The target is a phage tail assembly chaperone from Comamonas.

Target sequence: MSSTVNYAHDGTYLLGFGSAGGAVYPEGSIVEAGYPPGWPIPQCPSARHRWNIHTAQWDETPLTDEEAWAQVRAKRDELLAASDREVMKAYEAGVPLPKEWRDYRQALRDITLNEPTFNVVWPHIPAAQLLNR

Starting binder sequence: DLTYFIELKGNTLIAHFRLDGKSYVVILVQNKDGTYKLKSRSKSSVDEEEIIKAINDYLEYENPPEEIIKEALKQ

The two are predicted to dock like this:
């Protein structure tokens, strides 16, 4: 019987909502209990808009497609680098990288082939990373 | 044991669910009338219409009732 929802933001823009326990939030995000300022928010005007939690309105992003792709590639590179510990663990154990991690890394390498910059869907990080084994 | 993170990217919702050790991803795009259409989902035996209903029911209540989400994701 308590607030079971948190919201996550990047300091200005709403990123999403998650359950209070056990949810995996985006790395580097700021997580707050409950709902953001201006909730419930009106329908988003387009894929180029983001909810500004300070002004309680939808802002149109100034990013060009090229700039947006640069951000996607930078995040892909960061996620690949973060997953390198799983590759090293498999190497040290003398076993192949588990299939879930091979698929995850392949989806990251393919990220720029499959989605428009504003609707990029990131692959789900395998559960083993959450359990530190 | 249901946990979730619903990512908001413009008019697109990317719902990440975890139930009983299984993970699901559902992608919804908002129509002009404010309703959502399923764009894609992770492979599973869960019926597409039940996933859509659960997400639509979540959005109508402004807070996902965990029981509705769990029921929709049952296999």
């Amino acid at each position: 019987m308590s607030s079971t929802v948190n919201y996550a933001h990047d300091g200005t823009y709403l990123l999403g909502f998650g359950s209070a326990g056990g949810a995996v939030y985006p790395e580097g995000s700021i997580v707050e209990a409950g709902y953001p300022p201006g909730w419930p928010i009106p329908q988003c005007p387009s894929a180029r808009h983001r909810w500004n939690i300070h002004t309680a309105q939808w802002d149109e992003t100034p990013l060009t497609d090229e700039e947006a792709w640069a951000q996607v590639r930078a995040k892909r590179d960061e996620l690949l680098a973060a997953s390198d510990r799983e590759v090293m663990k498999a190497y040290e154990a003398g076993v192949p990288l588990p299939k879930e991690w091979r698929d995850y890394r392949q989806a990251l390498r393919d990220i720029t082939l499959n989605e428009p910059t504003f609707n990029v869907v990131w692959p789900h990080i395998p559960a083993a990373q959450l359990l530190n084994r | 044991d249901l946990t979730y993170f619903i990512e908001l990217k413009g008019n697109t919702l990317i719902a990440h669910f975890r139930l009983d050790g299984k993970s699901y991803v559902v992608i919804l795009v908002q129509n002009k009338d404010g309703t959502y259409k399923l764009k894609s989902r992770s492979k599973s035996s869960v019926d597409e219409e039940e996933i859509i209903k659960a997400i639509n029911d979540y959005l109508e209540y402004e807070n996902p009732p965990e029981e509705i989400i769990k029921e929709a994701l049952k296999q």

All structures and binding outcomes here were predicted by computer, and none was measured.

## Step 1: K9H/G10M

Binder K9, in the first strand, hydrogen-bonded to the backbone of target V120, while the adjoining loop residue G10 grazed the target around S46 and A47. Applying K9H/G10M yielded a far looser predicted binder. The variant had no reliable pose. Histidine may have lacked lysine's reach, or methionine may have strained a turn suited to glycine.

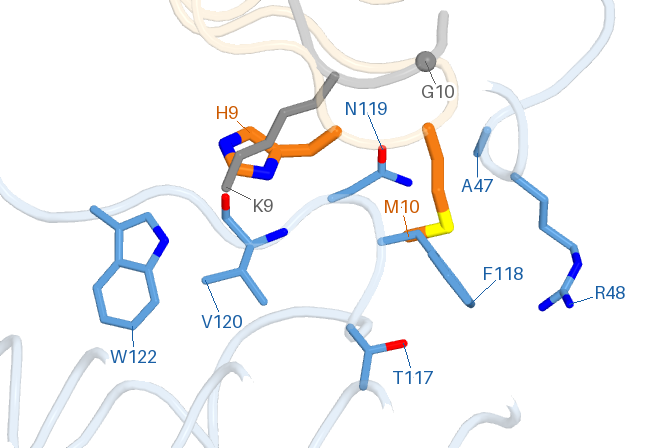
K9H/G10M near target A47, R48, N119 and V120, with old side chains gray, new ones orange and target residues blue. Each close-up shows one of several predicted models, with close polar atoms joined by dashes; the description keeps to bonds found in a majority of the models.

## Step 2: I14F/I27F

Binder I14 and I27, in the second and third strands, both rested against target V121. Predicted engagement by the I14F/I27F variant waned sharply. F27 stayed on V121, F14 met target W122, and the binder shifted, suggesting that two rings were too bulky for the original fit.

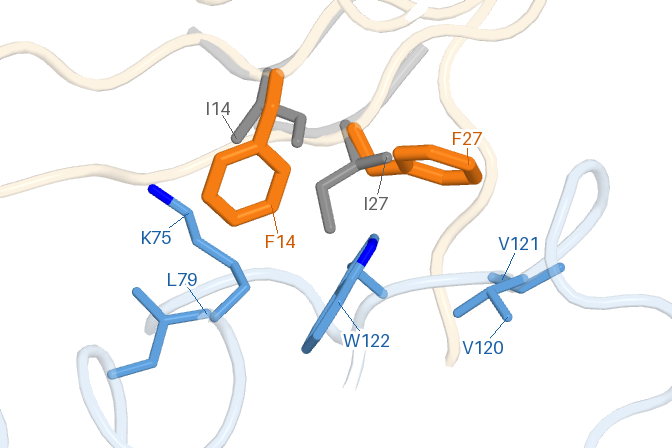
I14F/I27F with target V120, V121 and W122.

## Step 3: D47N/E60K

Neither binder D47, in a loop, nor E60, in the first helix, had a steady target contact. Given D47N/E60K, the binder was predicted to bind better, and this became the parent sequence. N47 still made no lasting contact and K60 only brushed target P40, so contacts did not explain the gain. The more positive overall charge may have contributed.

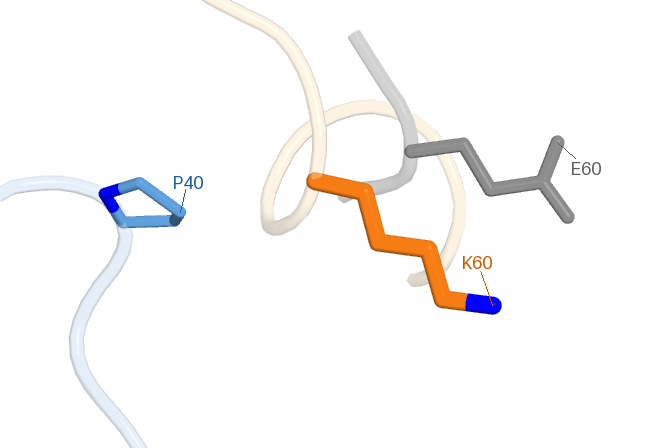
E60K beside target P40.

## Step 4: Y4L/F5V/P64V

In the binder's first strand, Y4 lay against target G18 and S19, and F5 nestled among target A8, G16, F17, Y25 and P26. Binder loop residue P64 skimmed target Y35. Y4L/F5V/P64V produced a much looser binder in the model. L4 kept the backbone hydrogen bonds to S19 but lost the packing, V5 reached only target A23 and Y25, and V64 had no steady contact. Strand pairing apparently needed the support of the aromatic side chains.

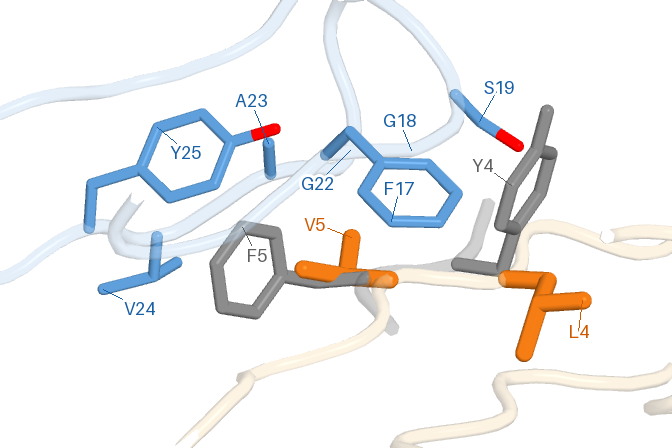
Y4L/F5V with target F17, S19, A23 and Y25.

## Step 5: L59M/K74E

Binder L59, in the first helix, packed against target F17 and W39, whereas K74, in the second, had no steady partner. Modelled engagement by the L59M/K74E variant was essentially unchanged, and the parent sequence stayed. M59 touched the same rings, as suited another flexible hydrophobic residue, and E74 remained free of the target.

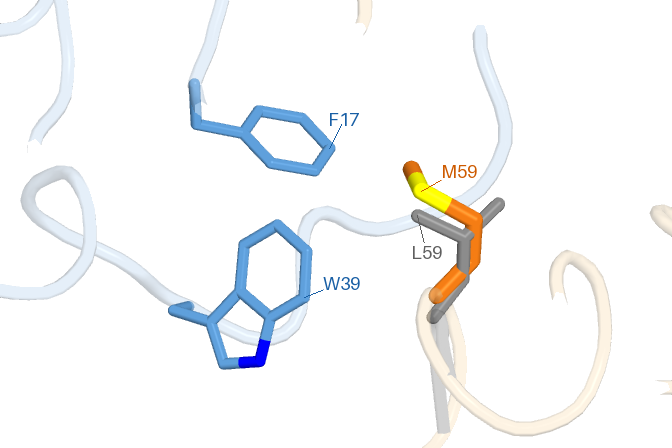
L59M with target F17 and W39.

## Step 6: I27M/L59E/E62K

Binder I27 touched target V121, L59 touched F17 and W39, and the loop residue E62 leaned on Y35. With I27M/L59E/E62K, the binder was expected to bind worse. M27 held on to V121, but E59 and K62 made no steady contacts, and binder I6 lost its packing on target F17. Putting a carboxylate where leucine had covered aromatic rings was a plausible cause.

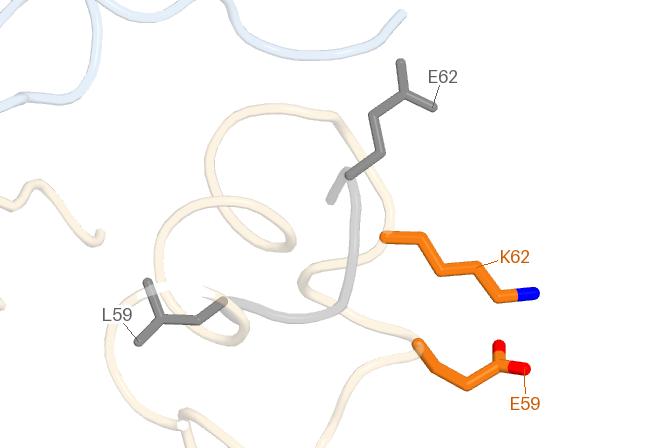
L59E/E62K, with no target residue close enough to be drawn.

## Step 7: F5I/I6W

Binder F5 occupied the site around target G16, F17, Y25 and P26, while I6 both packed on F17 and paired with its backbone. F5I/I6W yielded a far looser predicted binder. W6 preserved both interactions, but I5 touched only target G22, A23 and Y25. As with valine, a branched side chain seemed unable to replace the flat ring, although tryptophan may have added to the cost.

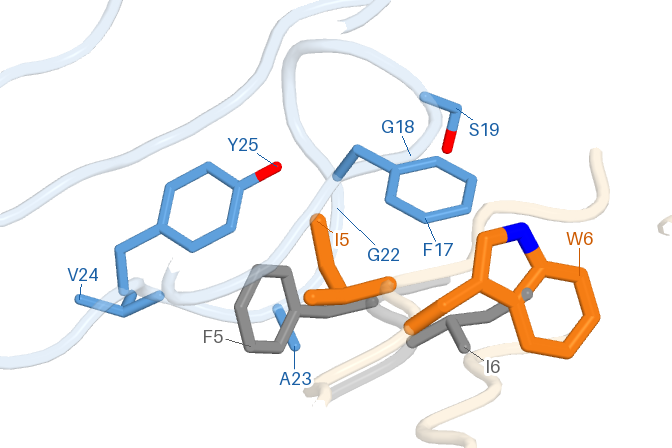
F5I/I6W with target F17, G22, A23 and Y25.

## Step 8: N11W/Q30F/K39N

Binder loop residue N11 sat against target C44, S46 and A47. Q30, in the third strand, packed on target Q43 and hydrogen-bonded to the C44 backbone, while K39, in the fourth, grazed target P116 and V121. Computed engagement by the N11W/Q30F/K39N variant fell steeply. No dependable pose emerged. Two large rings may have crowded this target loop, and phenylalanine could not supply glutamine's hydrogen bond.

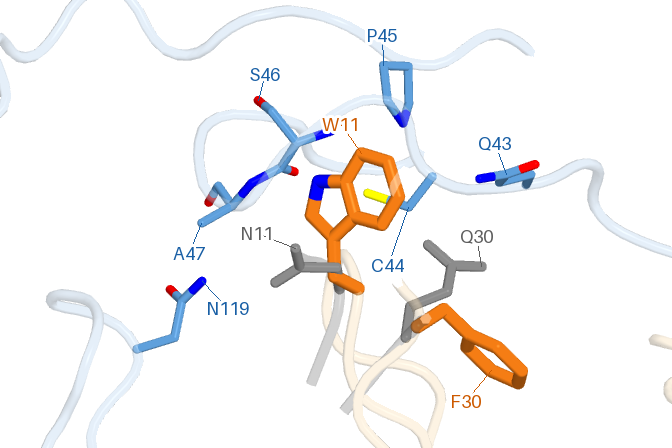
N11W/Q30F along target Q43 to A47.

## Step 9: F5Q/L59I/E62P

Binder F5 and L59 both contacted target F17, with L59 also on W39, and binder E62 rested on Y35. Given F5Q/L59I/E62P, the binder was predicted to bind much worse. Q5 hydrogen-bonded to the backbone of target V24 and packed on A23 and Y25, but left F17. I59 and P62 made only glancing contacts, and binder Y58 came off Y35. The new polar bond probably could not repay so much lost packing.

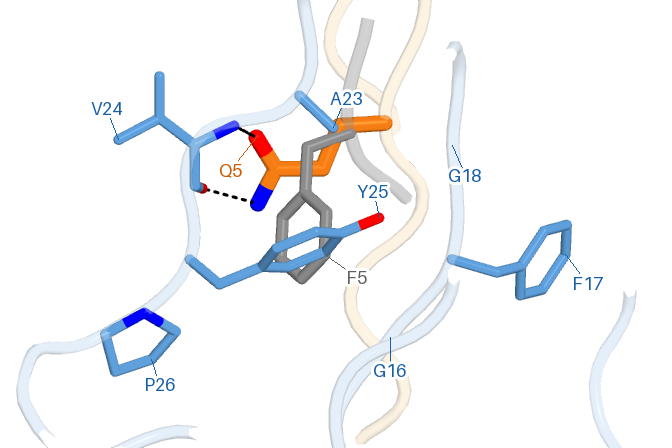
F5Q with target F17, A23, V24 and Y25.

## Step 10: I6L/Y61L

Binder I6 paired with and packed against target F17, and Y61, in the first helix, only brushed W39. I6L/Y61L gave a predicted binder on a par with the parent sequence, which was retained. L6 reproduced isoleucine's contacts, L61 had no steady partner, and binder Y58 gained a hydrogen bond to target Y35. Position 6 appeared to tolerate a similar aliphatic residue, and the ring at 61 seemed dispensable.

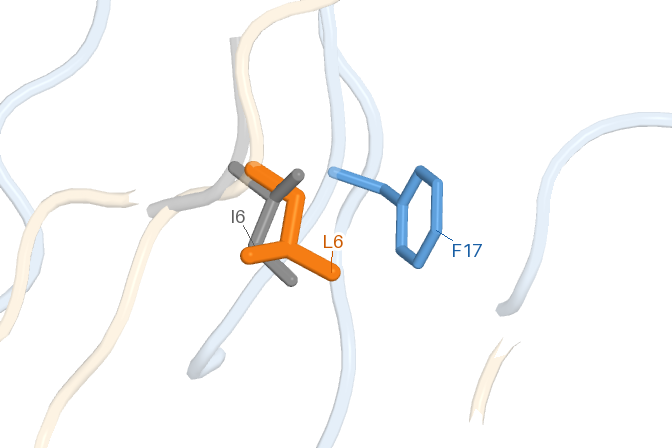
I6L beside target F17.

## Step 11: D33V/K39E

Binder loop residue D33 lightly touched target Q43, as K39 did P116 and V121. Predicted engagement by the D33V/K39E variant waned. V33 still grazed Q43, while E39 lost steady contact. In the starting design K39 had formed a salt bridge with target E115, so the reversed charge may have been repelled there.

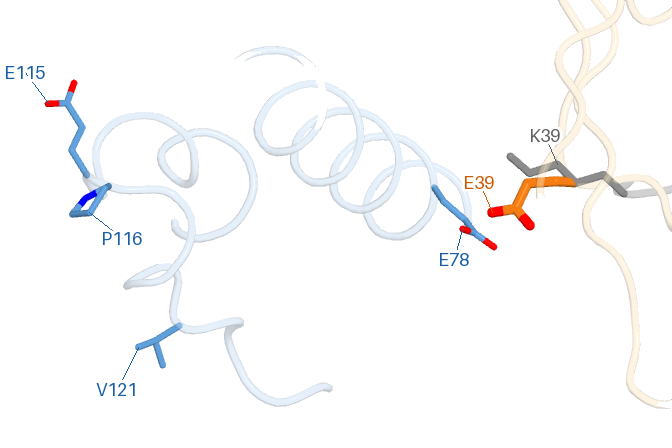
K39E with target E78, E115, P116 and V121.

## Step 12: Y58Q/E62A

Binder Y58, in the first helix, packed against target F17 and Y35, and E62 also touched Y35. With Y58Q/E62A, the binder was expected to bind worse. Q58 merely skimmed target V5, F17 and W39, A62 made no steady contact, and binder I6 lost its packing on F17. The smaller side chains likely left this aromatic patch poorly covered.

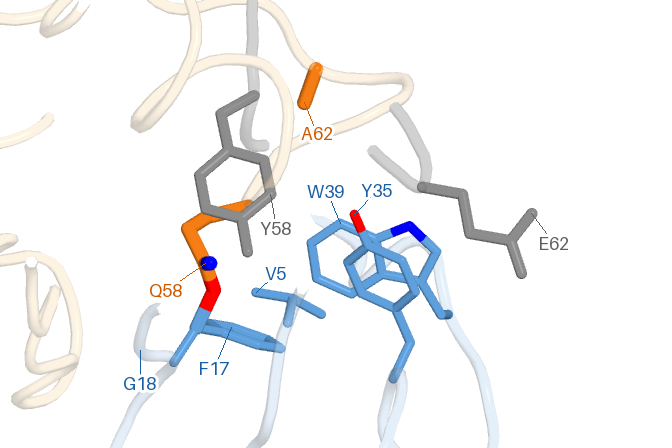
Y58Q/E62A with target V5, F17, Y35 and W39.

## Step 13: L2I/F5S/I6R

Binder L2, just before the first strand, grazed target S19, while F5 and I6 anchored that strand around target F17. L2I/F5S/I6R yielded a far looser binder in the model. Its placement was too uncertain for contacts to be read. Serine and arginine probably stripped the strand of the nonpolar surface it needed.

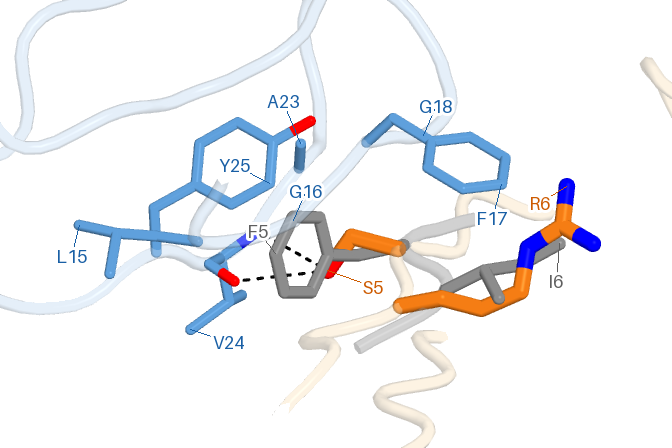
F5S/I6R with target G16, F17, G18 and Y25.

## Step 14: Y4S/F5I/L8R

Binder Y4 lay on target G18 and S19, F5 sat between F17 and Y25, and L8 packed on L14 while pairing with the L15 backbone. Computed engagement by the Y4S/F5I/L8R variant dropped heavily. Again no pose could be trusted. Removing both rings and adding a charge likely undermined the same strand.

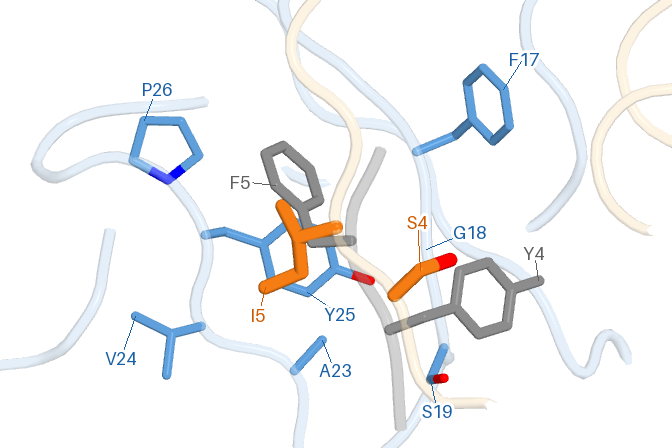
Y4S/F5I with target F17, G18, S19 and Y25.

## Step 15: N11L/E62S

Binder N11 contacted target C44, S46 and A47, and E62 rested on Y35. Given N11L/E62S, the binder was predicted to bind better, and the variant became the parent sequence. L11 kept the same neighbours, and S62 hydrogen-bonded to target W39. Binder L8 moved from target L14 to F17, and binder T12 picked up V121. Leucine may have offered a better nonpolar fit without tryptophan's bulk, and serine's hydroxyl provided a bond not seen with lysine, proline or alanine. Either edit could have driven the gain.

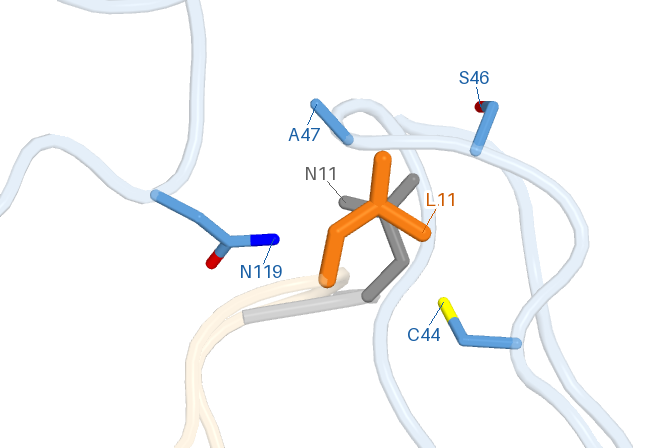
N11L with target C44, S46, A47 and N119.

## Step 16: H16Q/E48V/L59M

Binder H16, in the second strand, and E48, in the first helix, had no steady contacts, and L59 now packed only on target W39. H16Q/E48V/L59M yielded a tighter predicted binder and was carried forward. M59 spanned target F17 and W39, Q16 brushed target H124, and V48 stayed clear. Regaining F17 may have helped, but L59M had brought no gain alongside K74E in step 5, so the other edits or the changed background could have mattered.

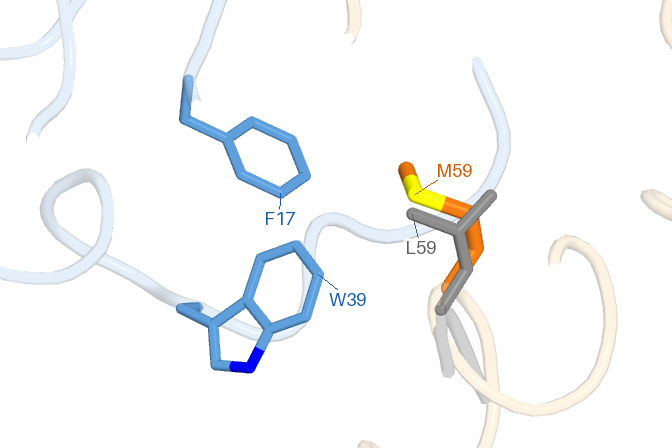
L59M with target F17 and W39.

## Step 17: Y4F/G10R/Q30L

Binder Y4 packed on target G18 and paired with S19, G10 grazed the region around A47, and Q30 packed on Q43 and C44 while hydrogen-bonding to the C44 backbone. Modelled engagement by the Y4F/G10R/Q30L variant weakened. F4 extended its packing to target F17 and S19, and R10 bonded to the backbone of target A47 and R48. However, L30 lacked the bond to C44, and binder K32 lost its backbone bond to Q43. Those losses, or strain from replacing glycine, may have outweighed the added contacts.

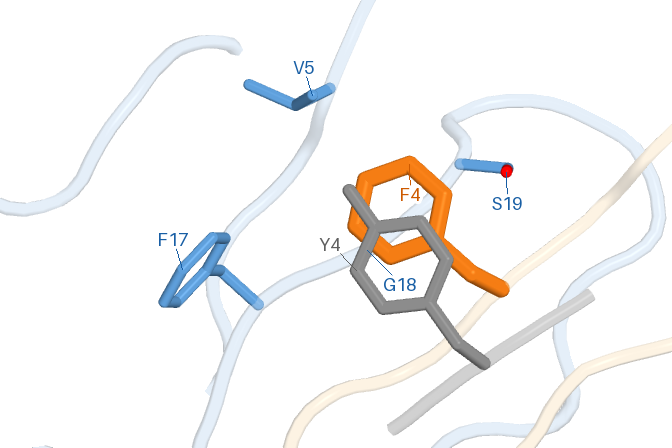
Y4F with target V5, F17, G18 and S19.

## Step 18: I6W/K32Q

Binder I6 paired with and packed on target F17, and loop residue K32 bonded through its backbone to target Q43. With I6W/K32Q, the binder was expected to bind worse. Both new residues kept those interactions, but binder T3 lost its packing on target S19 and Q30 its packing on C44, while L8 gained target I41. Tryptophan's bulk may have nudged the binder, though the lost lysine charge could also have counted.

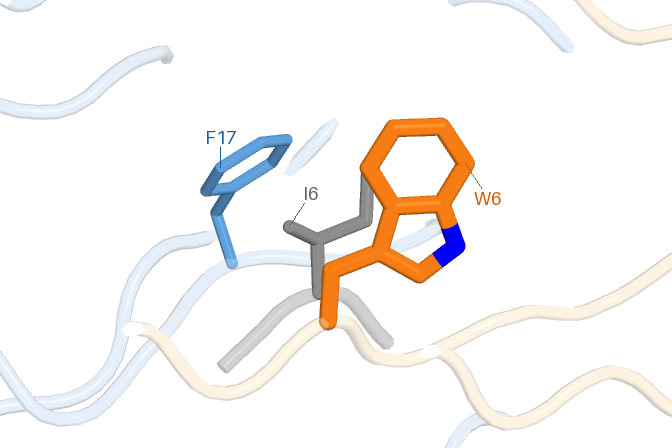
I6W beside target F17.

## The resulting design

The best design came from step 16 and carried N11L/H16Q/D47N/E48V/L59M/E60K/E62S. It was predicted to bind far better than the starting binder, with a confidently modelled interface.

Final binder sequence: DLTYFIELKGLTLIAQFRLDGKSYVVILVQNKDGTYKLKSRSKSSVNVEEIIKAINDYMKYSNPPEEIIKEALKQ

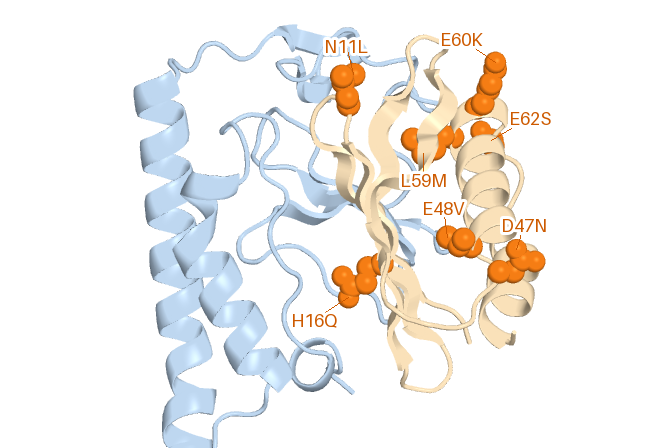
The final complex, with the target pale blue, the binder pale orange and side chains that differ from the start as orange spheres.

## What the target wants

The predictions favored a binder strand paired with the backbone of target L15, F17 and S19, with an aromatic residue at binder position 4, phenylalanine at 5 and medium aliphatic residues at 6 and 8. Every variant lacking F5 was predicted to be far worse, though each carried other edits too. On the helix side, the preferred arrangement was Y58 and methionine or leucine at 59 against target F17, Y35 and W39, with S62 hydrogen-bonding to W39.

Along target Q43 to A47, the predictions favored binder L11, the flexibility of G10 and the hydrogen bond from Q30. Near target V120, V121 and H124, they favored keeping binder K9 and compact aliphatic residues at 14, 25 and 27. They argued against tryptophan at binder position 6 or 11, paired rings at 14 and 27, charges at 6, 8 or 59, and an acid at 39. Because edits always came in groups, these preferences remained inferences about the individual positions.